Shaping a minibinder against a Frankiaceae EAL domain protein

A phenylalanine sits beside a tryptophan in a loop of the target, an EAL domain-containing protein from Frankiaceae. This loop and the nearby helices form the site for an 82-residue minibinder. Every structure and outcome here is computed, and none is measured.

Target sequence: MTAPSAAAGSPPDLTLVPALYAAFDDGSLRLHFQPEVDLRNGSVPGMEAHPRWQHPERGVLGPAEFMPIAAAAGLVHQVDQWVLRMAVTEARTWHRMAVGTPIRPPRLWVNVDGRQLASPAFVAEVDRLLSGRLLPAGAIGLEFSERDLGLAAPVVPRLLERLRGLGVAIAVESFGTWFGSLAMFDLLPLDLVKLDGVFLRATMRDLEGEAVVAAIARLAHQRRLTVVADGVDTARLAARVVELGCDRAIGPVFCPPVPVEDARMIALGRGRPDRWYRPPARTDDRMGEWVRAAGG

Starting binder: MTREEIIEEMEKEEKKFGKRYKKLKGTKNPEIRETLEDMTFLFVDAKISQKLFNDEDLQDVYDVFKWSLKELTKRLNELVAQ

Modelled complex:
């Protein structure tokens, strides 16, 4: 079931623009976090930050609902910067909470509009946010859409190398929504490719399309890229993407985006949401515990 | 397929696209123009990929290319038929 989005089918409601301006400072913007699950062992090597806007009359609005408003108001940059700043702050919290434990907190991924890469000012802002060296390399990752990276100015590969020099991981996301550029696996300094969920469902309708997904995964692995299946919403899709070579997955079948308190428990290996699904493990302790954790 | 066969098939498809591109390049329809640009990028990407990937990987490159070309061609056909 796909939730309809006002942003996808309607003009943005510009009467909300003044409240959005205020939201940067009045506590109504929050981050939720969605676990990126390792398909081999069920661990959580990453999480994706999702902004949420708690509007007093409209309820909680997700990015699909308020980003078109932000775009119409010229505020996309400010939203991206707010998300990045809050993500760095939360990652520092995770690493402080892990002191004295064997836990390695997940990498926290932030989606960024790739047009920001046209400006060296963006790299300088990331550098400023990370100064003080309170986070290990790889604690923060930035995700850019396939189309944004494919259409980027010639300076972008150099700017991405500078970001990696600051310890930031780089991902292409929504891969497959443009045409599935394979050259970028070699030409750009990427660490991770996220296969778009709509692309996956469209291609995996038959064996030919499944072979295409497997080919993408093999080619990405030849370049040492981690392959993540995004938008995994059924157990069947989860099982299939494992077989086709995906390393990790994000989707409601595992865990929806969760608020910060739940995210902290998951990041420190202390909590499992009762609703998320894991593939069965080979173990003598019976399937009952695994199925019970997934709700069944 | 051999490397030579894959390259030959990609070149054949590029020539077919070139003929279609010439017929449509004067279009005022922005969606057709965008799709033609995406297809142009696909063929550039394919030529670069032929050089970057070894013979062992080139079948996978071709399989992905063929799928992408099919999907973009379908989109172009639907837009032109409007």
């Amino acid at each position: 079931m796909t939730a309809p989005s006002a942003a996808a089918g309607s003009p943005p409601d510009l009467t909300l623009v003044p409240a959005l301006y205020a939201a940067f400072d009045d506590g109504s913007l929050r981050l939720h976090f969605q676990p990126e699950v390792d398909l081999r062992n069920g661990s959580v090597p990453g999480m994706e930050a999702h902004p949420r806007w708690q509007h007093p009359e409209r309820g909680v609005l997700g990015p699909a609902e308020f980003m078109p408003i932000a775009a119409a108001a010229g505020l996309v940059h400010q939203v991206d910067q707010w998300v990045l700043r809050m993500a760095v702050t939360e990652a520092r919290t995770w690493h402080r909470m892990a002191v004295g434990t064997p836990i390695r907190p997940p990498r926290l991924w932030v989606n960024v509009d790739g047009r920001q890469l046209a400006s060296p000012a963006f790299v300088a802002e990331v550098d400023r946010l990370l100064s003080g060296r309170l986070l290990p390399a790889g604690a923060i990752g930035l995700e850019f859409s396939e189309r944004d990276l494919g259409l980027a100015a010639p300076v972008v590969p150099r700017l991405l190398e500078r970001l990696r020099g600051l310890g930031v991981a780089i991902a292409v996301e929504s891969f497959g929504t443009w045409f599935g550029s394979l050259a970028m696996f070699d030409l750009l300094p990427l660490d991770l490719v996220k296969l778009d969920g709509v692309f996956l469902r469209a291609t995996m309708r038959d064996l030919e399309g499944e072979a295409v997904v497997a080919a993408i995964a093999r080619l990405a692995h030849q370049r040492r890229l981690t392959v993540v299946a995004d938008g995994v919403d059924t157990a069947r899709l989860a099982a299939r993407v494992v077989e086709l070579g995906c390393d990790r997955a994000i989707g409601p079948v595992f865990c929806p985006p969760v608020p910060v308190e739940d995210a902290r428990m998951i990041a420190l290996g202390r909590g499992r949401p009762d609703r998320w699904y894991r593939p069965p493990a080979r173990t003598d302790d019976r399937m009952g515990e695994w199925v019970r954790a997934a709700g069944g | 397929m051999t490397r030579e066969e894959i390259i030959e098939e990609m070149e054949k498809e590029e020539k077919k696209f070139g003929k279609r591109y010439k017929k449509l390049k004067g279009t005022k329809n922005p969606e057709i123009r965008e799709t033609l640009e995406d297809m142009t990028f696909l063929f550039v990407d394919a030529k670069i990929s032929q050089k970057l990937f070894n013979d062992e990987d080139l079948q996978d490159v071709y399989d992905v290319f063929k799928w992408s070309l099919k999907e973009l061609t379908k989109r172009l056909n639907e837009l032109v038929a409007q």

Each candidate makes substitutions in the incumbent, the best binder so far.

The first candidate changes D to E at position 45 and L to M at position 52, both in binder helix 2. D45 hydrogen-bonds to target S181 and the backbone of L182 and A183, while L52 rests against target A183, D186 and L187. If these were the only differences, would predicted binding remain the same? No, it would fall sharply, and no reliable complex is modelled. Glutamate keeps the charge, but its extra carbon may push the carboxylate out of hydrogen-bonding position.

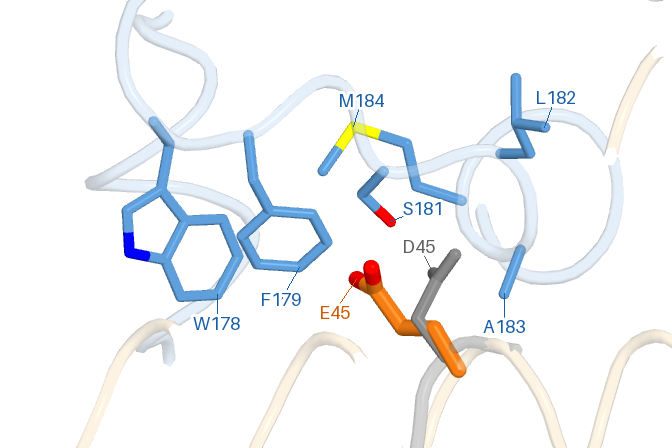
D to E at position 45 is overlaid on the incumbent's pose, with the old side chain gray, the new one orange, and target residues including S181, L182 and A183 blue. These views use one predicted model apiece and draw its polar contacts as dashes; the discussion ignores those that don't recur across predictions.

Binder E34, in helix 2, forms a salt bridge with target R147. Is predicted binding lower or higher after E to Y at position 34 and D to V at position 45, the partner of target S181? Much lower, with no dependable pose. Valine cannot accept aspartate's hydrogen bonds and tyrosine lacks glutamate's charge, so either loss could contribute.

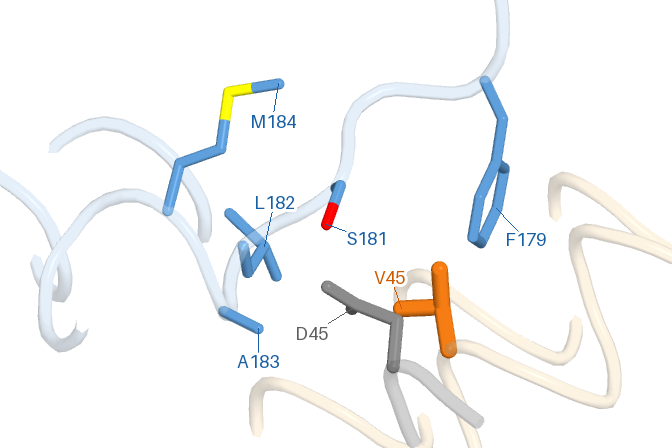
D to V at position 45 is shown with target F179, S181, L182 and A183.

Do D to I at position 45 and L to N at position 52, replacing two residues that touch target A183, tend to improve or spoil modelled binding? They spoil it badly, leaving the binder's placement uncertain. The pair plausibly mismatches both spots, putting hydrocarbon against hydrogen-bond donors and a polar amide against target L187.

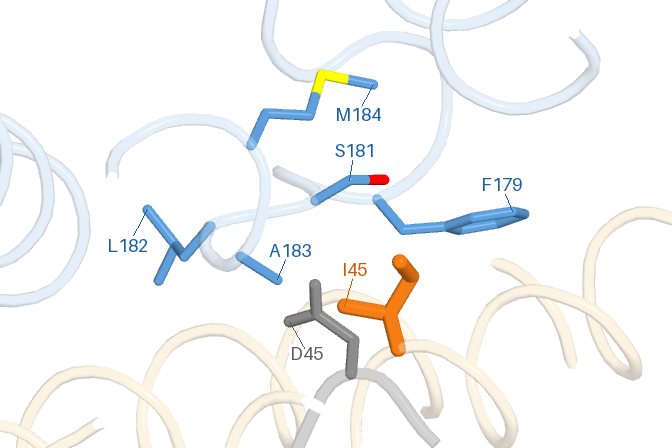
D to I at position 45 appears beside target S181, L182 and A183.

At the same two contacts, what consequence do D to V at position 45 and L to D at position 52 have? Predicted binding becomes far weaker, and no convincing complex emerges. Besides the hydrogen bonds that valine cannot make, an acid at 52 may be repelled by target D186.

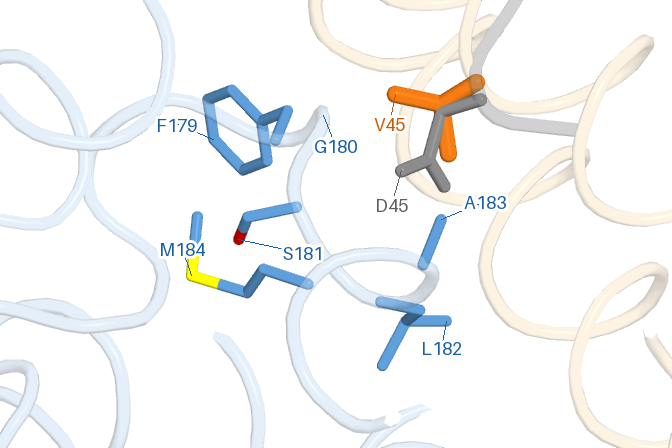
D to V at position 45 is drawn with target residues F179 through M184.

Binder V61, in helix 3, touches target L182 and L219, and D45 bonds to that same L182's backbone. Do D to E at position 45 and V to A at position 61 strengthen the binder's hold? No, computed binding gets much weaker, without a trustworthy pose. The longer acid may again fit poorly, and alanine probably covers the leucines less well.

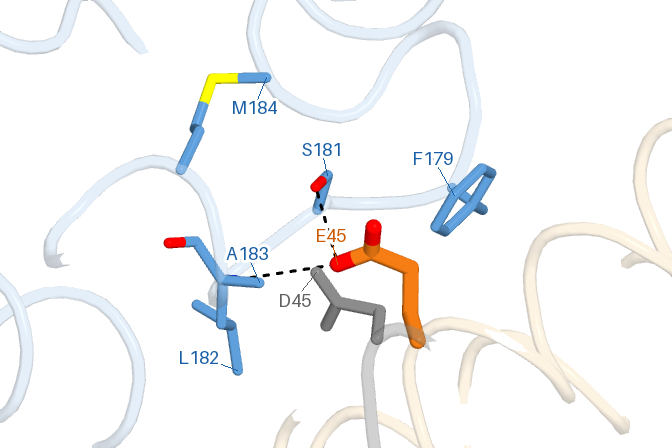
D to E at position 45 is shown near target F179, S181, L182 and A183.

In helix 2, binder D38 pairs with target R147 and hydrogen-bonds to W178. In helix 3, binder V64 lies against target L182 and I216. With D to W at position 38 and V to K at position 64, would predicted binding stay the same? No, it would drop steeply, and the pose becomes unreliable. Burying lysine's charge among nonpolar side chains is a likely cost, though the bulky tryptophan may also matter.

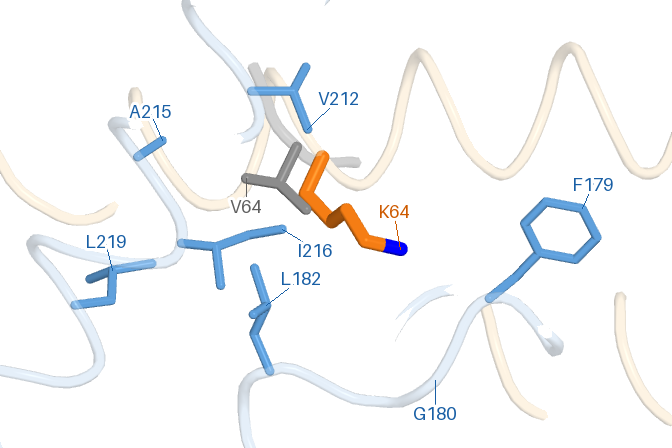
V to K at position 64 is shown among target L182, V212, I216 and L219.

Binder W67, in helix 3, spans target T203, G209 and V212, while L52 meets target A183, D186 and L187. Is expected binding lower or higher after L to M at position 52 and W to S at position 67? Far lower, with no settled placement. Serine probably leaves the surface under the indole uncovered, although methionine's share cannot be separated.

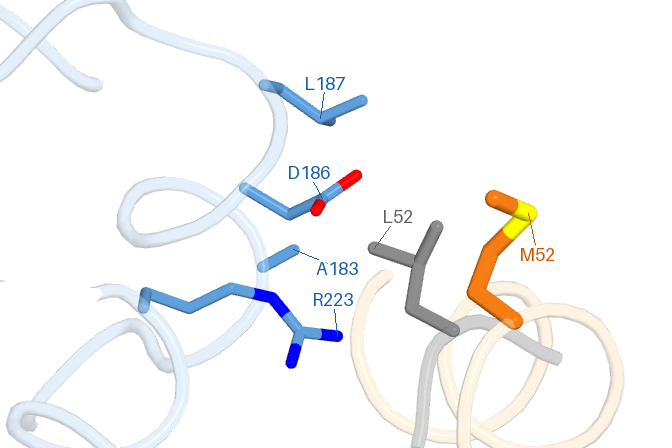
L to M at position 52 is overlaid on the incumbent's pose beside target A183, D186, L187 and R223.

Binder D38 and D45 hydrogen-bond to the target loop at W178 and S181 respectively. Do D to E at position 38 and D to T at position 45 tend to improve or spoil predicted binding? They spoil it severely, and no clear binding mode remains. Threonine is polar, but its hydroxyl seems a poor substitute for a carboxylate that accepts several hydrogen bonds at once.

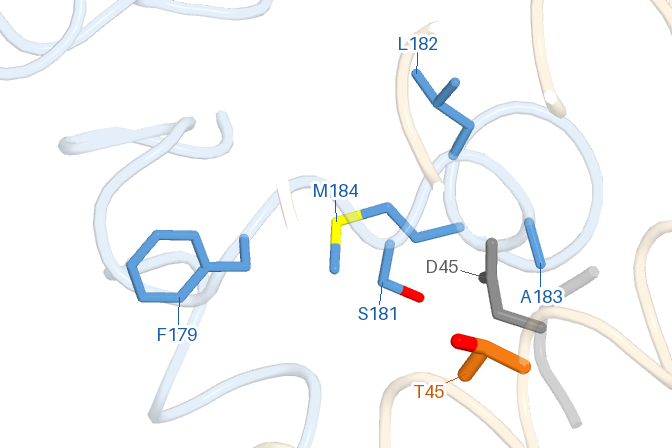
D to T at position 45 appears with target S181, L182 and A183.

Binder F53, in the loop between helices 2 and 3, nestles against target L182, L219 and R223. What follows from F to M at position 53 together with D to L at position 38, the partner of target R147 and W178? Modelled binding becomes much weaker, with no credible pose. Losing the polar contacts, the ring's packing or both could explain it.

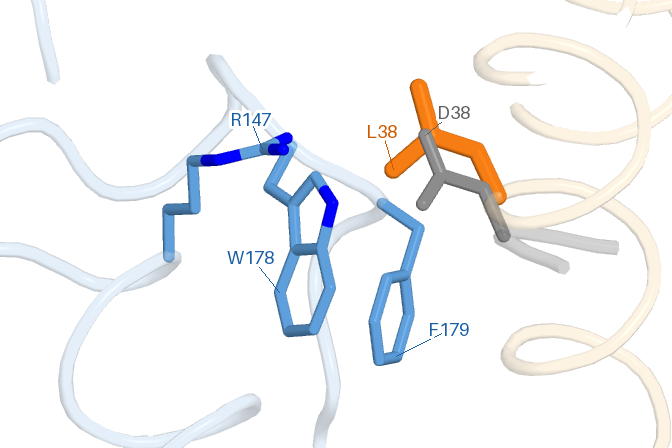
D to L at position 38 is shown with target R147, W178 and F179.

On helix 3, binder D60 and K70 form salt bridges with target R218 and E208 respectively. Do D to Q at position 60 and K to Y at position 70 tighten the predicted hold? No, it loosens greatly, and the binder cannot be placed reliably. Both replacements are neutral, suggesting that at least one charge pair helps position this helix.

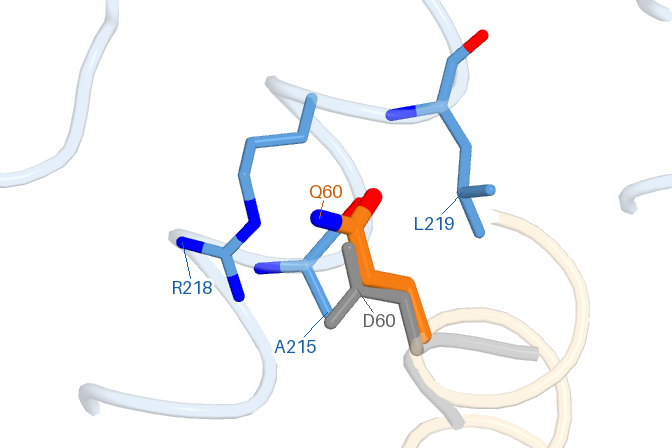
D to Q at position 60 is overlaid on the incumbent's pose near target A215, R218 and L219.

Binder E37, in helix 2, has no consistent target contact, whereas D57, in helix 3, touches target L219 and Q222. If E to L at position 37 and D to E at position 57 were the only differences, would predicted binding remain the same? No, it would increase greatly, and this candidate becomes the incumbent. E57 keeps its neighbours and adds a salt bridge to target R223, plausibly through its longer reach. L37 still makes no lasting contact, but may help stabilize its helix. Elsewhere, binder V64 gains target V212 and W67 gains F199, while binder F41 and L42 lose target F179. Neither substitution can take sole credit.

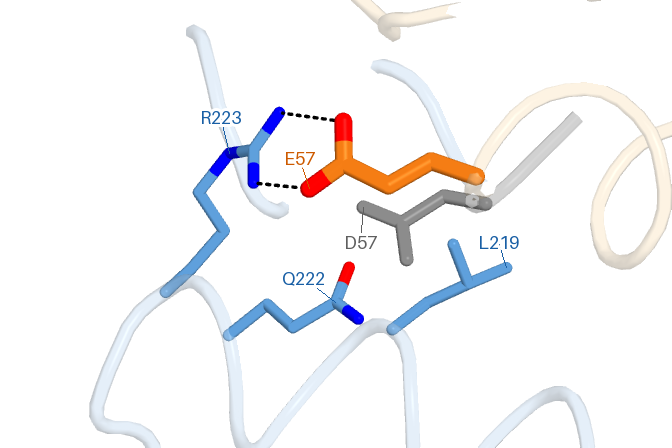
D to E at position 57 is shown with target L219, Q222 and R223.

Binder S68, in helix 3, touches target F179, and F53 still meets target L182, L219 and R223. Is computed binding lower or higher after F to E at position 53 and S to F at position 68? Higher, so both are carried forward. F68 lies against target G176, F179, G180 and F199. E53 trades its packing for a salt bridge with target R223, but sits near the like charge of D186. Glycines leave room for a ring to approach the backbone, so the new packing may outweigh a mixed exchange at 53.

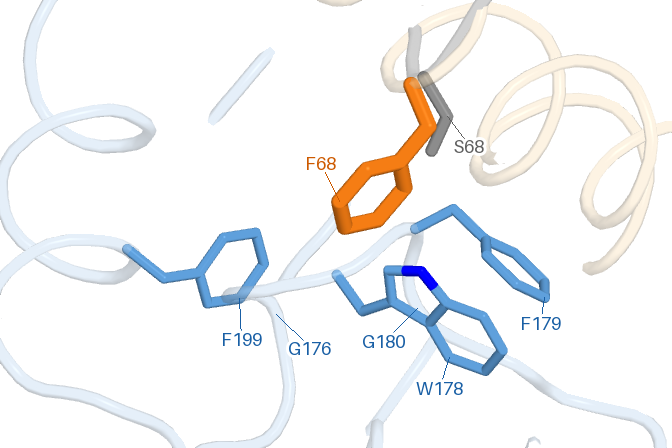
S to F at position 68 appears among target G176, F179, G180 and F199.

Binder T40, in helix 2, has no regular target partner, while F68 covers the target loop and F199. Do T to G at position 40 and F to N at position 68 tend to improve or spoil predicted binding? They spoil it greatly. N68 hydrogen-bonds to the backbone of target F179 but loses the ring's packing, and binder W67 loses target F199 and A202. That bond probably cannot repay the lost burial, and glycine may also destabilize helix 2.

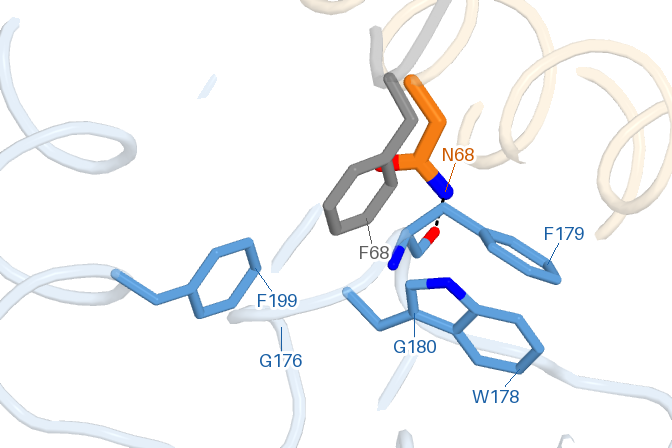
F to N at position 68 is drawn with target G176, F179, G180 and F199.

Binder D38 engages target R147 and W178, and E53 pairs with target R223 near D186. What consequence do D to K at position 38 and E to F at position 53 have? Predicted binding becomes stronger, giving a new incumbent. The restored F53 again contacts target L182, L219 and R223. K38 gives up the salt bridge and hydrogen bond but leans on target W178, which binder E34 and L37 now touch as F41 leaves it. Renewed packing and relief of repulsion at 53 may explain the gain, though lysine's long chain could also help.

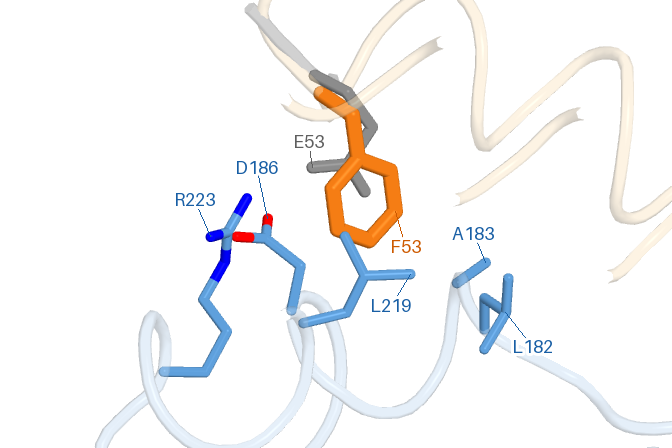
E to F at position 53 is shown with target L182, D186, L219 and R223.

Binder E34 now rests on target W178, and F68 on target G176, F179, G180 and F199. Do E to H at position 34 and F to S at position 68 strengthen the modelled hold? No, it becomes far weaker, with no dependable pose. Loss of the ring is a plausible cause, but earlier incumbents docked with serine here, so histidine or the intervening substitutions probably matter too.

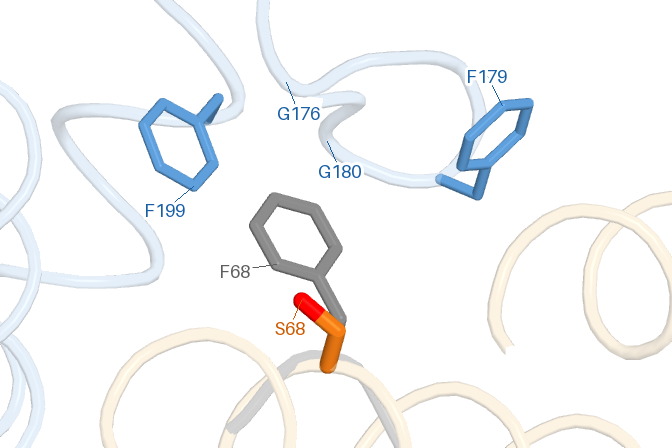
F to S at position 68 is overlaid on the incumbent's pose beside target G176, F179, G180 and F199.

The incumbent stands as the best design, with a confidently modelled interface and much better predicted binding than the start. It carries E to L at position 37, D to K at position 38, D to E at position 57 and S to F at position 68.

Final binder: MTREEIIEEMEKEEKKFGKRYKKLKGTKNPEIRETLLKMTFLFVDAKISQKLFNDEELQDVYDVFKWFLKELTKRLNELVAQ

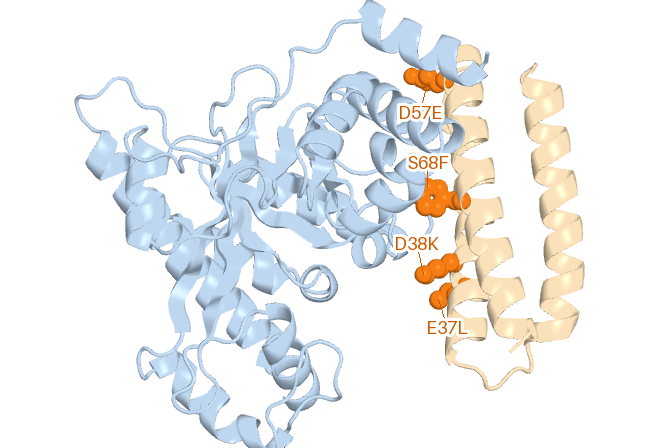
The whole final complex shows the target in pale blue and the binder in pale orange, with side chains that differ from the start as orange spheres.

The predictions favor aspartate at binder position 45, where a short acid meets target S181 and the backbone at the start of a helix. Every candidate with a longer acid or a branched side chain there fares far worse, although, as throughout, the substitutions come in pairs. They also favor a broad nonpolar face: binder L52 against target L187, F53 and V61 against L182 and L219, V64 against I216, and large aromatics at 67 and 68 near target F199, with F68 covering the F179 loop.

Around that face, the favored binder has complementary charges, with E57, D60 and K70 meeting target R223, R218 and E208. Binder positions 34, 37 and 38 supply packing against target W178, and 38 need not be acidic. The predictions argue against placing charge at 52 or 64, shrinking the aromatics to small polar residues, or neutralizing 60 and 70 together.